Engineer: A loop leucine, with a proline beside it, marks this site on a GDSL-like lipase/acylhydrolase family protein from Kurthia.

The target sequence is: MKIVCFGDSLTARKEGYPKPMLTMMLSEKVKGHIYVNIGLPGNTTVSAREHLKSEVLEEHPDVVTILFGSNDCSETKQIPLSIYEENLAFFVKKIGPKKVILITPPPVDEHKQKYRTNARIHEYADAVQRVAAQYQCTCIDFFEHVYTQPDYEKLLVGKSDDGLHFGEKLYDQLSDLIADELRKREREAEKSLWRKMMDKL

The starting 75-residue minibinder is: MRIKDLSPDEITAVFQETYRRLQRERRRANAIGDPAAKRRSAEMSAYMDQLAEAIENQDYERLADVAEELLEYLR

Co-folded model of the target and the binder:
């Protein structure tokens, strides 16, 4: 399969490694696939919509992960919730709902972050879940996964220590969540191939 | 206007436009696929890595240096 990871700095970040951590970890956890990292620091769903064709569709992906929201909801970008939701729906329709894994934006450490709050991020996470329900596509509730862990702020510590750009520990968890979904898709593909082979007998 | 005269938001916008241009040019080179095109693809990937690392580290001097080098490279 060709897997495209579409997003912002949380998708792009290297955290001192030679390659972006998310796709590096995915390639180690679920081998035998092509991983394309289309993370762009500072990206929003507005800017990403302008480039969907050239950055994602022209890669001809089998699976696309979509992780936006941390910039969209920020006080510096202020992409309205309705526009964010509309842009996510546009991505799902153009890519195809069966190919998409939507991922909710993670919480922040509010003691360190001054441009976004967890209440506001949660509204954007809810919009992701509404789009996933509307199009019956996979949704990973990464916000809930992080927010419900004891002392989750410690998971948000990365090299910048800014309460947003997390490090290895949380990338390991995020890549596990995505890897589990990729393994389900591998098993379904094997069953389909097995069924076709048995039908030919 | 030089990158040193830009706000952080303006620097991010310049980075995004430059990075996207490199992605497009690399895709074109990969479609050609001959040895010279493969060399250009590798060079563009190295520039993309340098830009991404510079923006990640907030190393705006390095970002400016790479961006200026790229203007000559892409002529």
């Amino acid at each position: 399969m060709k897997i495209v990871c579409f997003g912002d700095s949380l998708t792009a970040r290297k955290e001192g490694y030679p390659k972006p951590m998310l796709t590096m970890m995915l390639s180690e956890k679920v081998k035998g696939h092509i991983y394309v990292n289309i993370g762009l620091p500072g990206n929003t769903t507005v800017s990403a919509r302008e480039h969907l064709k050239s950055e994602v569709l022209e890669e001809h992906p089998d699976v696309v992960t979509i992780l936006f929201g941390s910039n969209d909801c920020s006080e510096t970008k202020q992409i309205p919730l309705s526009i964010y939701e509309e842009n996510l729906a546009f991505f799902v329709k153009k890519i195809g709902p069966k190919k998409v894994i939507l991922i909710t934006p993670p919480p922040v450490d509010e003691h360190k972050q001054k441009y976004r709050t967890n209440a506001r991020i949660h509204e954007y996470a809810d919009a992701v879940q509404r789009v996933a329900a509307q199009y019956q596509c996979t949704c990973i509730d990464f916000f809930e996964h992080v927010y419900t862990q004891p002392d989750y702020e410690k998971l948000l510590v990365g090299k910048s220590d800014d309460g947003l750009h997390f490090g290895e520990k949380l990338y390991d968890q995020l890549s596990d969540l995505i890897a589990d979904e990729l393994r389900k898709r591998e098993r379904e593909a094997e069953k389909s191939l097995w069924r076709k082979m048995m039908d030919k007998l | 206007m030089r990158i040193k005269d830009l706000s952080p938001d303006e620097i991010t916008a310049v980075f995004q436009e430059t990075y996207r241009r490199l992605q497009r040019e690399r895709r074109r080179a990969n479609a050609i696929g001959d040895p010279a095109a493969k060399r250009r693809s590798a060079e563009m990937s190295a520039y993309m890595d340098q830009l991404a690392e510079a923006i990640e580290n907030q190393d705006y001097e390095r970002l400016a240096d790479v961006a200026e080098e790229l203007l000559e490279y892409l002529r």

How do they meet?

Analyst: Every structure and outcome here is a computed prediction, unverified by measurement. The binder's first helix lies over target Leu40 and Pro41 and reaches His51, Glu55 and Glu59. Its second helix meets target Arg13 and Lys14. Each trial mutates the best design so far, the parent sequence.

Engineer: With aspartate in place of both Glu17 and Asn30, is the variant a poorer binder?

Analyst: No, it is predicted to be a better one, and it becomes the parent. Neither first-helix position holds a steady contact before or after, so the cause is unclear. Elsewhere, binder Tyr19 gains packing against target Pro41, and binder Gln23 hydrogen-bonds to the target backbone at Asn37 and Gly39, while some other contacts lapse.

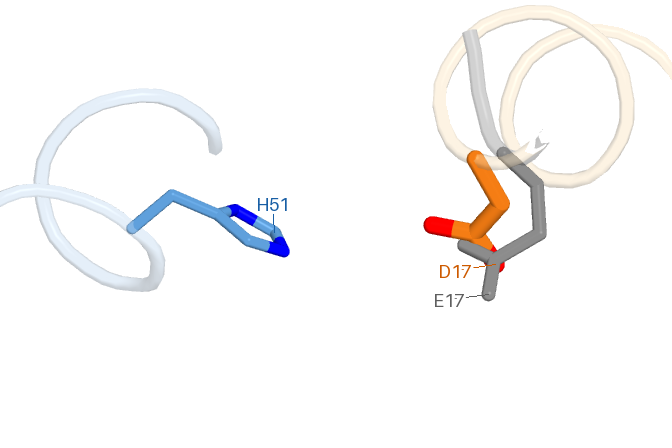
Aspartate (orange) in place of Glu17 (gray), with target His51 in blue. The close-ups each come from a single predicted structure, whose polar contacts are dashed; the discussion ignores those that don't recur across predictions.

Engineer: Is glutamate in place of Asp49 predicted to be an improvement?

Analyst: No, a step backward. This second-helix aspartate forms a salt bridge with target Lys14. Glutamate bonds instead to the backbone of target Lys14 and Glu15, and the binder shifts. The shorter acid probably places its charge better.

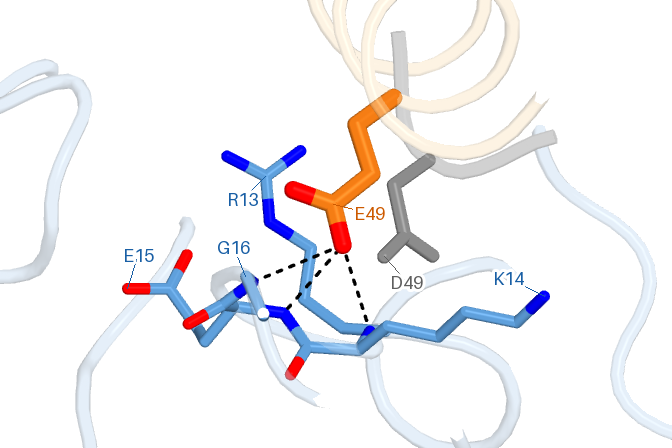
Glutamate in place of Asp49 near target Lys14 and Glu15, with the old binder laid onto the new pose.

Engineer: How do leucine in place of Asp17 and glutamine in place of Tyr19 stack up against the parent sequence?

Analyst: Far behind it in predicted binding. The variant has no reliable placement, so its contacts are unknown. Losing the ring that covers target Leu40 and Pro41 is a plausible cause, but this trial cannot separate the mutations.

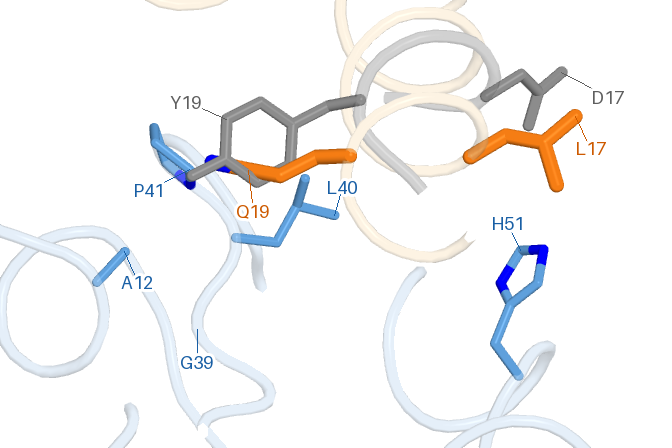
Glutamine in place of Tyr19 and leucine in place of Asp17, laid onto the earlier pose, with target Leu40, Pro41 and His51.

Engineer: With threonine in place of Arg20 and glutamate in place of Ser45, is binding predicted to be stronger?

Analyst: No, it appears weaker. On the first helix, Arg20 touches target Leu40, Ser47, His51 and Glu55, while threonine reaches only Glu55. On the second, Glu45 turns a hydrogen bond with target Lys14 into a salt bridge, which may be too little compensation.

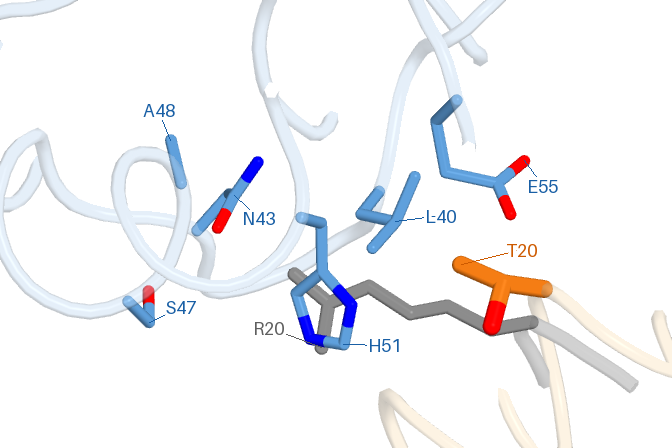
Threonine in place of Arg20, with target Leu40, Ser47, His51 and Glu55.

Engineer: Is the variant with serine in place of Gln58 worse at binding?

Analyst: No, it is computed to be equivalent, and the parent stays. This loop glutamine only grazes target Tyr115, and serine makes no lasting contact, so little seems at stake.

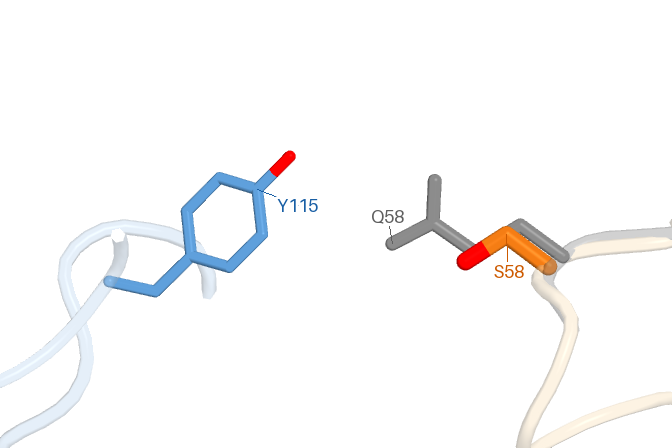
Serine in place of Gln58, with target Tyr115.

Engineer: Could phenylalanine in place of Tyr19 and leucine in place of Gln23 give a tighter hold?

Analyst: No, the modelled hold is looser. Phenylalanine keeps target Leu40 but loses Pro41, and the binder shifts. Leucine rests against target Ile38 and Glu55, but its side chain cannot make glutamine's hydrogen bonds to the target strand. Either loss could matter.

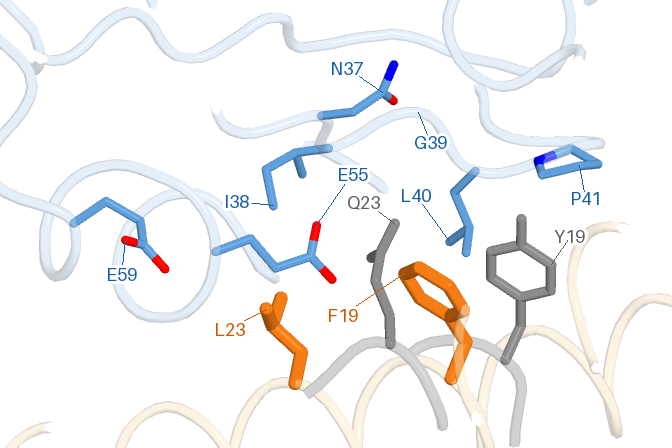
Phenylalanine in place of Tyr19 and leucine in place of Gln23, with target Asn37 through Pro41 and Glu55.

Engineer: Do asparagine in place of Gln16 and phenylalanine in place of Ala52 make a poorer binder?

Analyst: Yes, a poorer one is predicted. In the parent, first-helix Gln16 lies against target Leu40, and second-helix Ala52 just brushes target Pro41. The variant's placement is too uncertain to tell whether shorter reach or added bulk is responsible.

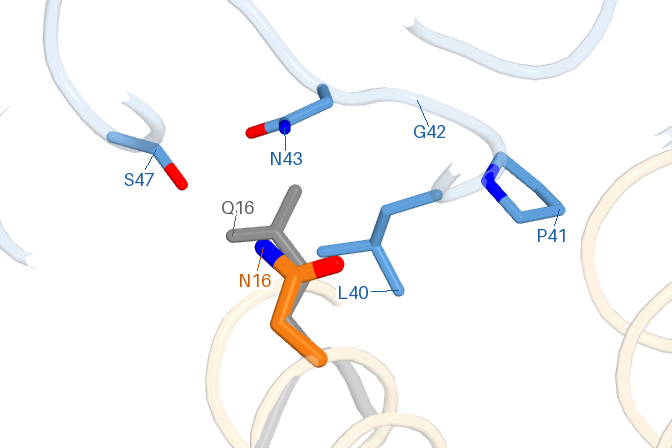
Asparagine in place of Gln16, with target Leu40, Pro41 and Ser47.

Engineer: Are leucine in place of Gln16 and glutamine in place of Glu56 expected to improve on the parent sequence?

Analyst: No, they are a predicted step backward. Leucine only skims target Leu40, Pro41 and Ser47. On the second helix, Gln56 hydrogen-bonds to target Arg13, Ser160 and Asp162. It removes a like charge near that aspartate but gives up the salt bridge to the arginine. That loss or the thinner packing may be the cost.

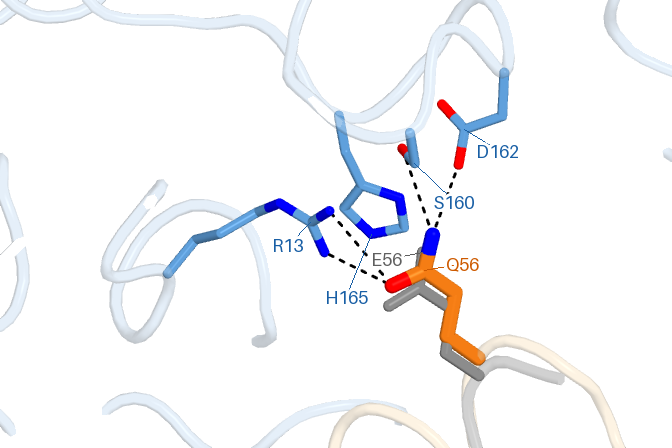
Glutamine in place of Glu56, with target Arg13, Ser160, Asp162 and His165.

Engineer: How do isoleucine in place of Ala52 and leucine in place of Glu56 compare with the parent?

Analyst: They fall behind it in computed binding. Neither new side chain settles against the target, and Glu56's links to target Arg13 and Ser160 disappear. That polar patch probably offers leucine little, though the other mutation may contribute.

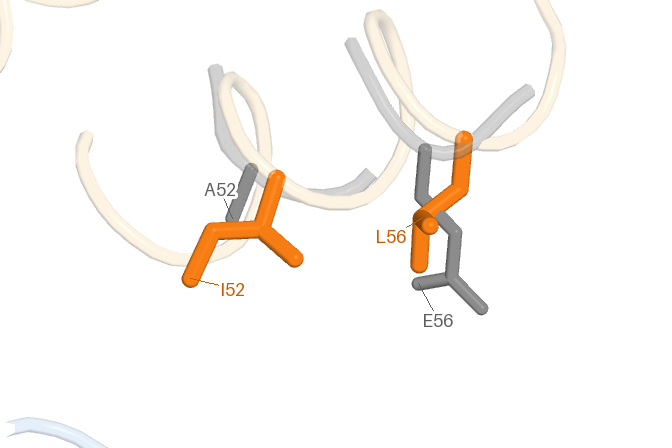
Leucine in place of Glu56 and isoleucine in place of Ala52, with the old binder laid onto the new pose and no target residue near enough to draw.

Engineer: Is arginine in place of Gln16 predicted to strengthen binding?

Analyst: No, it appears comparable, so the parent stays. Arginine keeps target Leu40 and adds Asn43, Ser47, His51 and a salt bridge with Glu55. But binder Arg20 loses target Ser47 and His51, which suggests the arginines compete for partners.

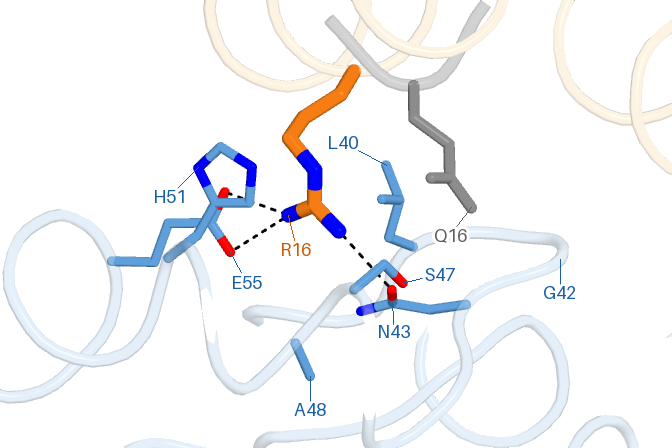
Arginine in place of Gln16, with target Leu40, Asn43, Ser47, His51 and Glu55.

Engineer: Is the variant with valine in place of Tyr19 worse at binding?

Analyst: Yes, it is predicted to be worse. Valine still meets target Leu40 but misses Pro41, and binder Gln23 loses its bond to target Asn37. As a lone mutation, it suggests that tyrosine's reach across the loop matters, consistent with the glutamine and phenylalanine trials.

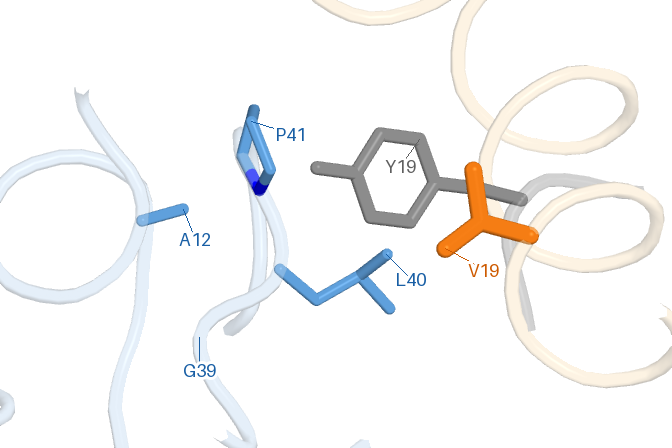
Valine in place of Tyr19, with target Leu40 and Pro41.

Engineer: Could tyrosine in place of Phe15 and glutamate in place of Arg26 tighten the hold?

Analyst: Yes, the predicted hold is far tighter, and both first-helix mutations carry forward. Phe15 rests on target Pro41, whereas tyrosine hydrogen-bonds to that proline's backbone and packs against target Leu40. Arg26 sits near the like charge of target Lys14, whereas glutamate pairs with target Lys19. Salt bridges also form from binder Asp30 to that same Lys19 and from binder Arg24 to target Glu55, as binder Arg20 loses its own. The hydroxyl and the charge reversal could both help, and neither is isolated.

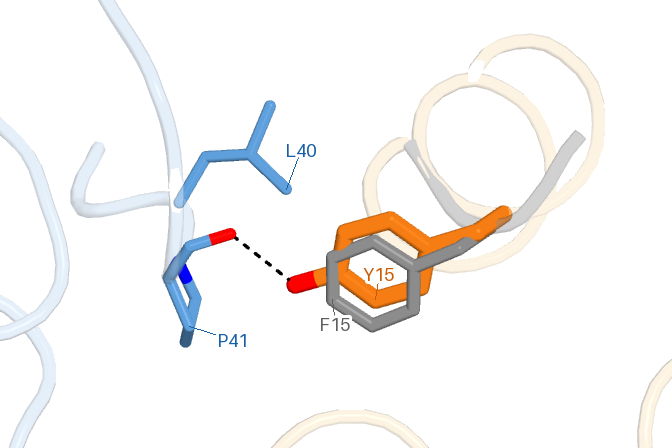
Tyrosine in place of Phe15, with target Leu40 and Pro41.

Engineer: Does serine in place of Arg20 make a poorer binder?

Analyst: Yes, poorer by prediction. Arginine hydrogen-bonds to target Ser47 and His51 and lies against His51 and Glu55. Serine scarcely reaches target Leu40 and Glu55, so, like threonine, it seems too small to cover this surface.

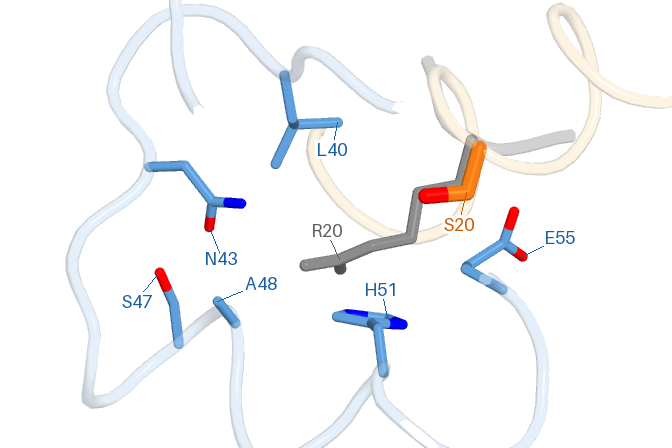
Serine in place of Arg20, with target Leu40, Ser47, His51 and Glu55.

Engineer: Is leucine in place of Arg20 predicted to be an improvement?

Analyst: Yes, an improvement, and it enters the parent sequence. Leucine gives up arginine's hydrogen bonds but packs against target Leu40, His51 and Glu55. This position apparently needs enough bulk for packing more than it needs a positive charge.

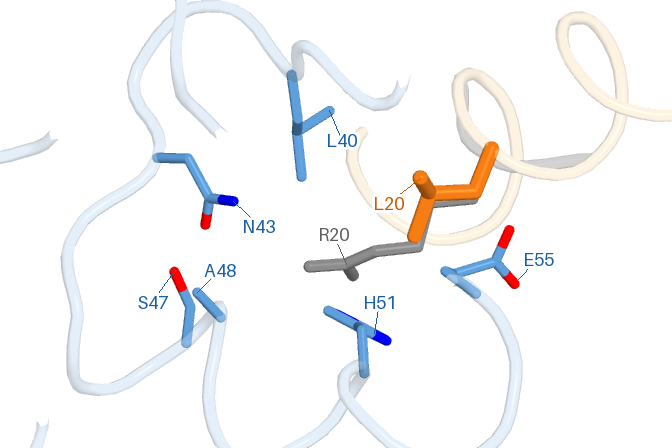
Leucine in place of Arg20, with target Leu40, His51 and Glu55.

Engineer: How do tyrosine in place of Leu20 and alanine in place of Leu70 stack up against that parent?

Analyst: Ahead of it in predicted binding, and both are kept. Tyrosine retains leucine's packing partners and adds a hydrogen bond to target Asn43, while binder Asp17 gains one to target His51. Position 70, on the binder's third helix, has no steady target contact either way. Tyrosine is the likelier cause, but the trial does not isolate it.

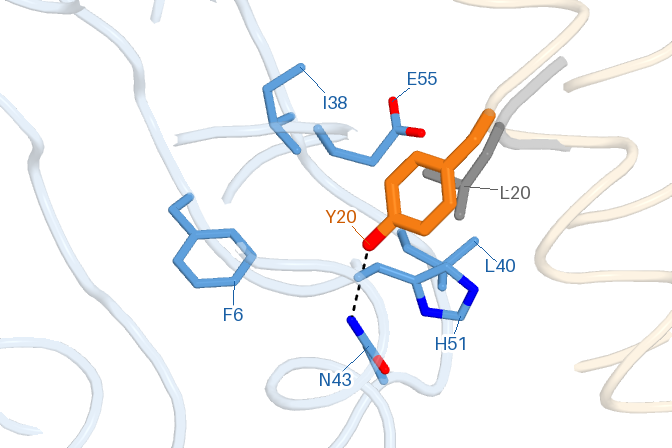
Tyrosine in place of Leu20, with target Leu40, Asn43, His51 and Glu55.

Engineer: Which design ranks best overall?

Analyst: That last variant, which has a confidently modelled interface and is predicted to bind far better than the start. Its sequence is: MRIKDLSPDEITAVYQDTYYRLQREERRADAIGDPAAKRRSAEMSAYMDQLAEAIENQDYERLADVAEEALEYLR

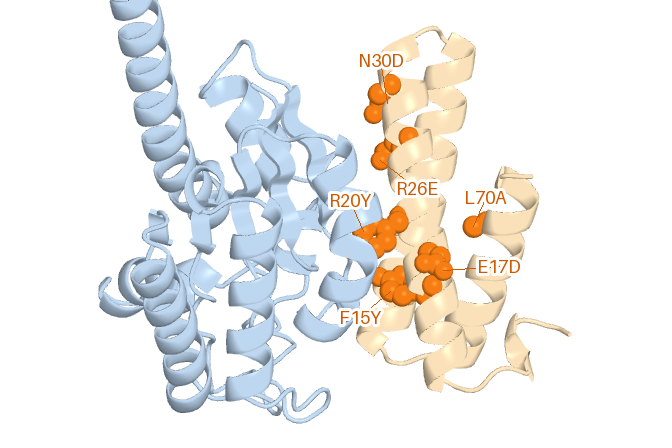
The final complex, with the target pale blue, the binder pale orange and side chains that differ from the start as orange spheres.

Engineer: What does this target want from a binder?

Analyst: The predictions favor a first helix that surrounds target Leu40 and Pro41 with large side chains, here Tyr15, Tyr19 and Tyr20, combining ring packing with hydrogen bonding. Binder position 16 accepts a long polar residue, glutamine or arginine, and Gln23 supplies an amide for the target strand's backbone.

Around that core they favor complementary charges: binder Glu26 and Asp30 for target Lys19, the short Asp49 for target Lys14, Glu56 for target Arg13, and binder Arg24 and Arg27 for target Glu55 and Glu59.

On the binder, they disfavor small residues at 19 or 20 and a longer acid at 49. Less certainly, since those mutations come in pairs, they also argue against leucine at 16 or 23, asparagine at 16, bulk at 52, a positive charge at 26 and a neutral residue at 56.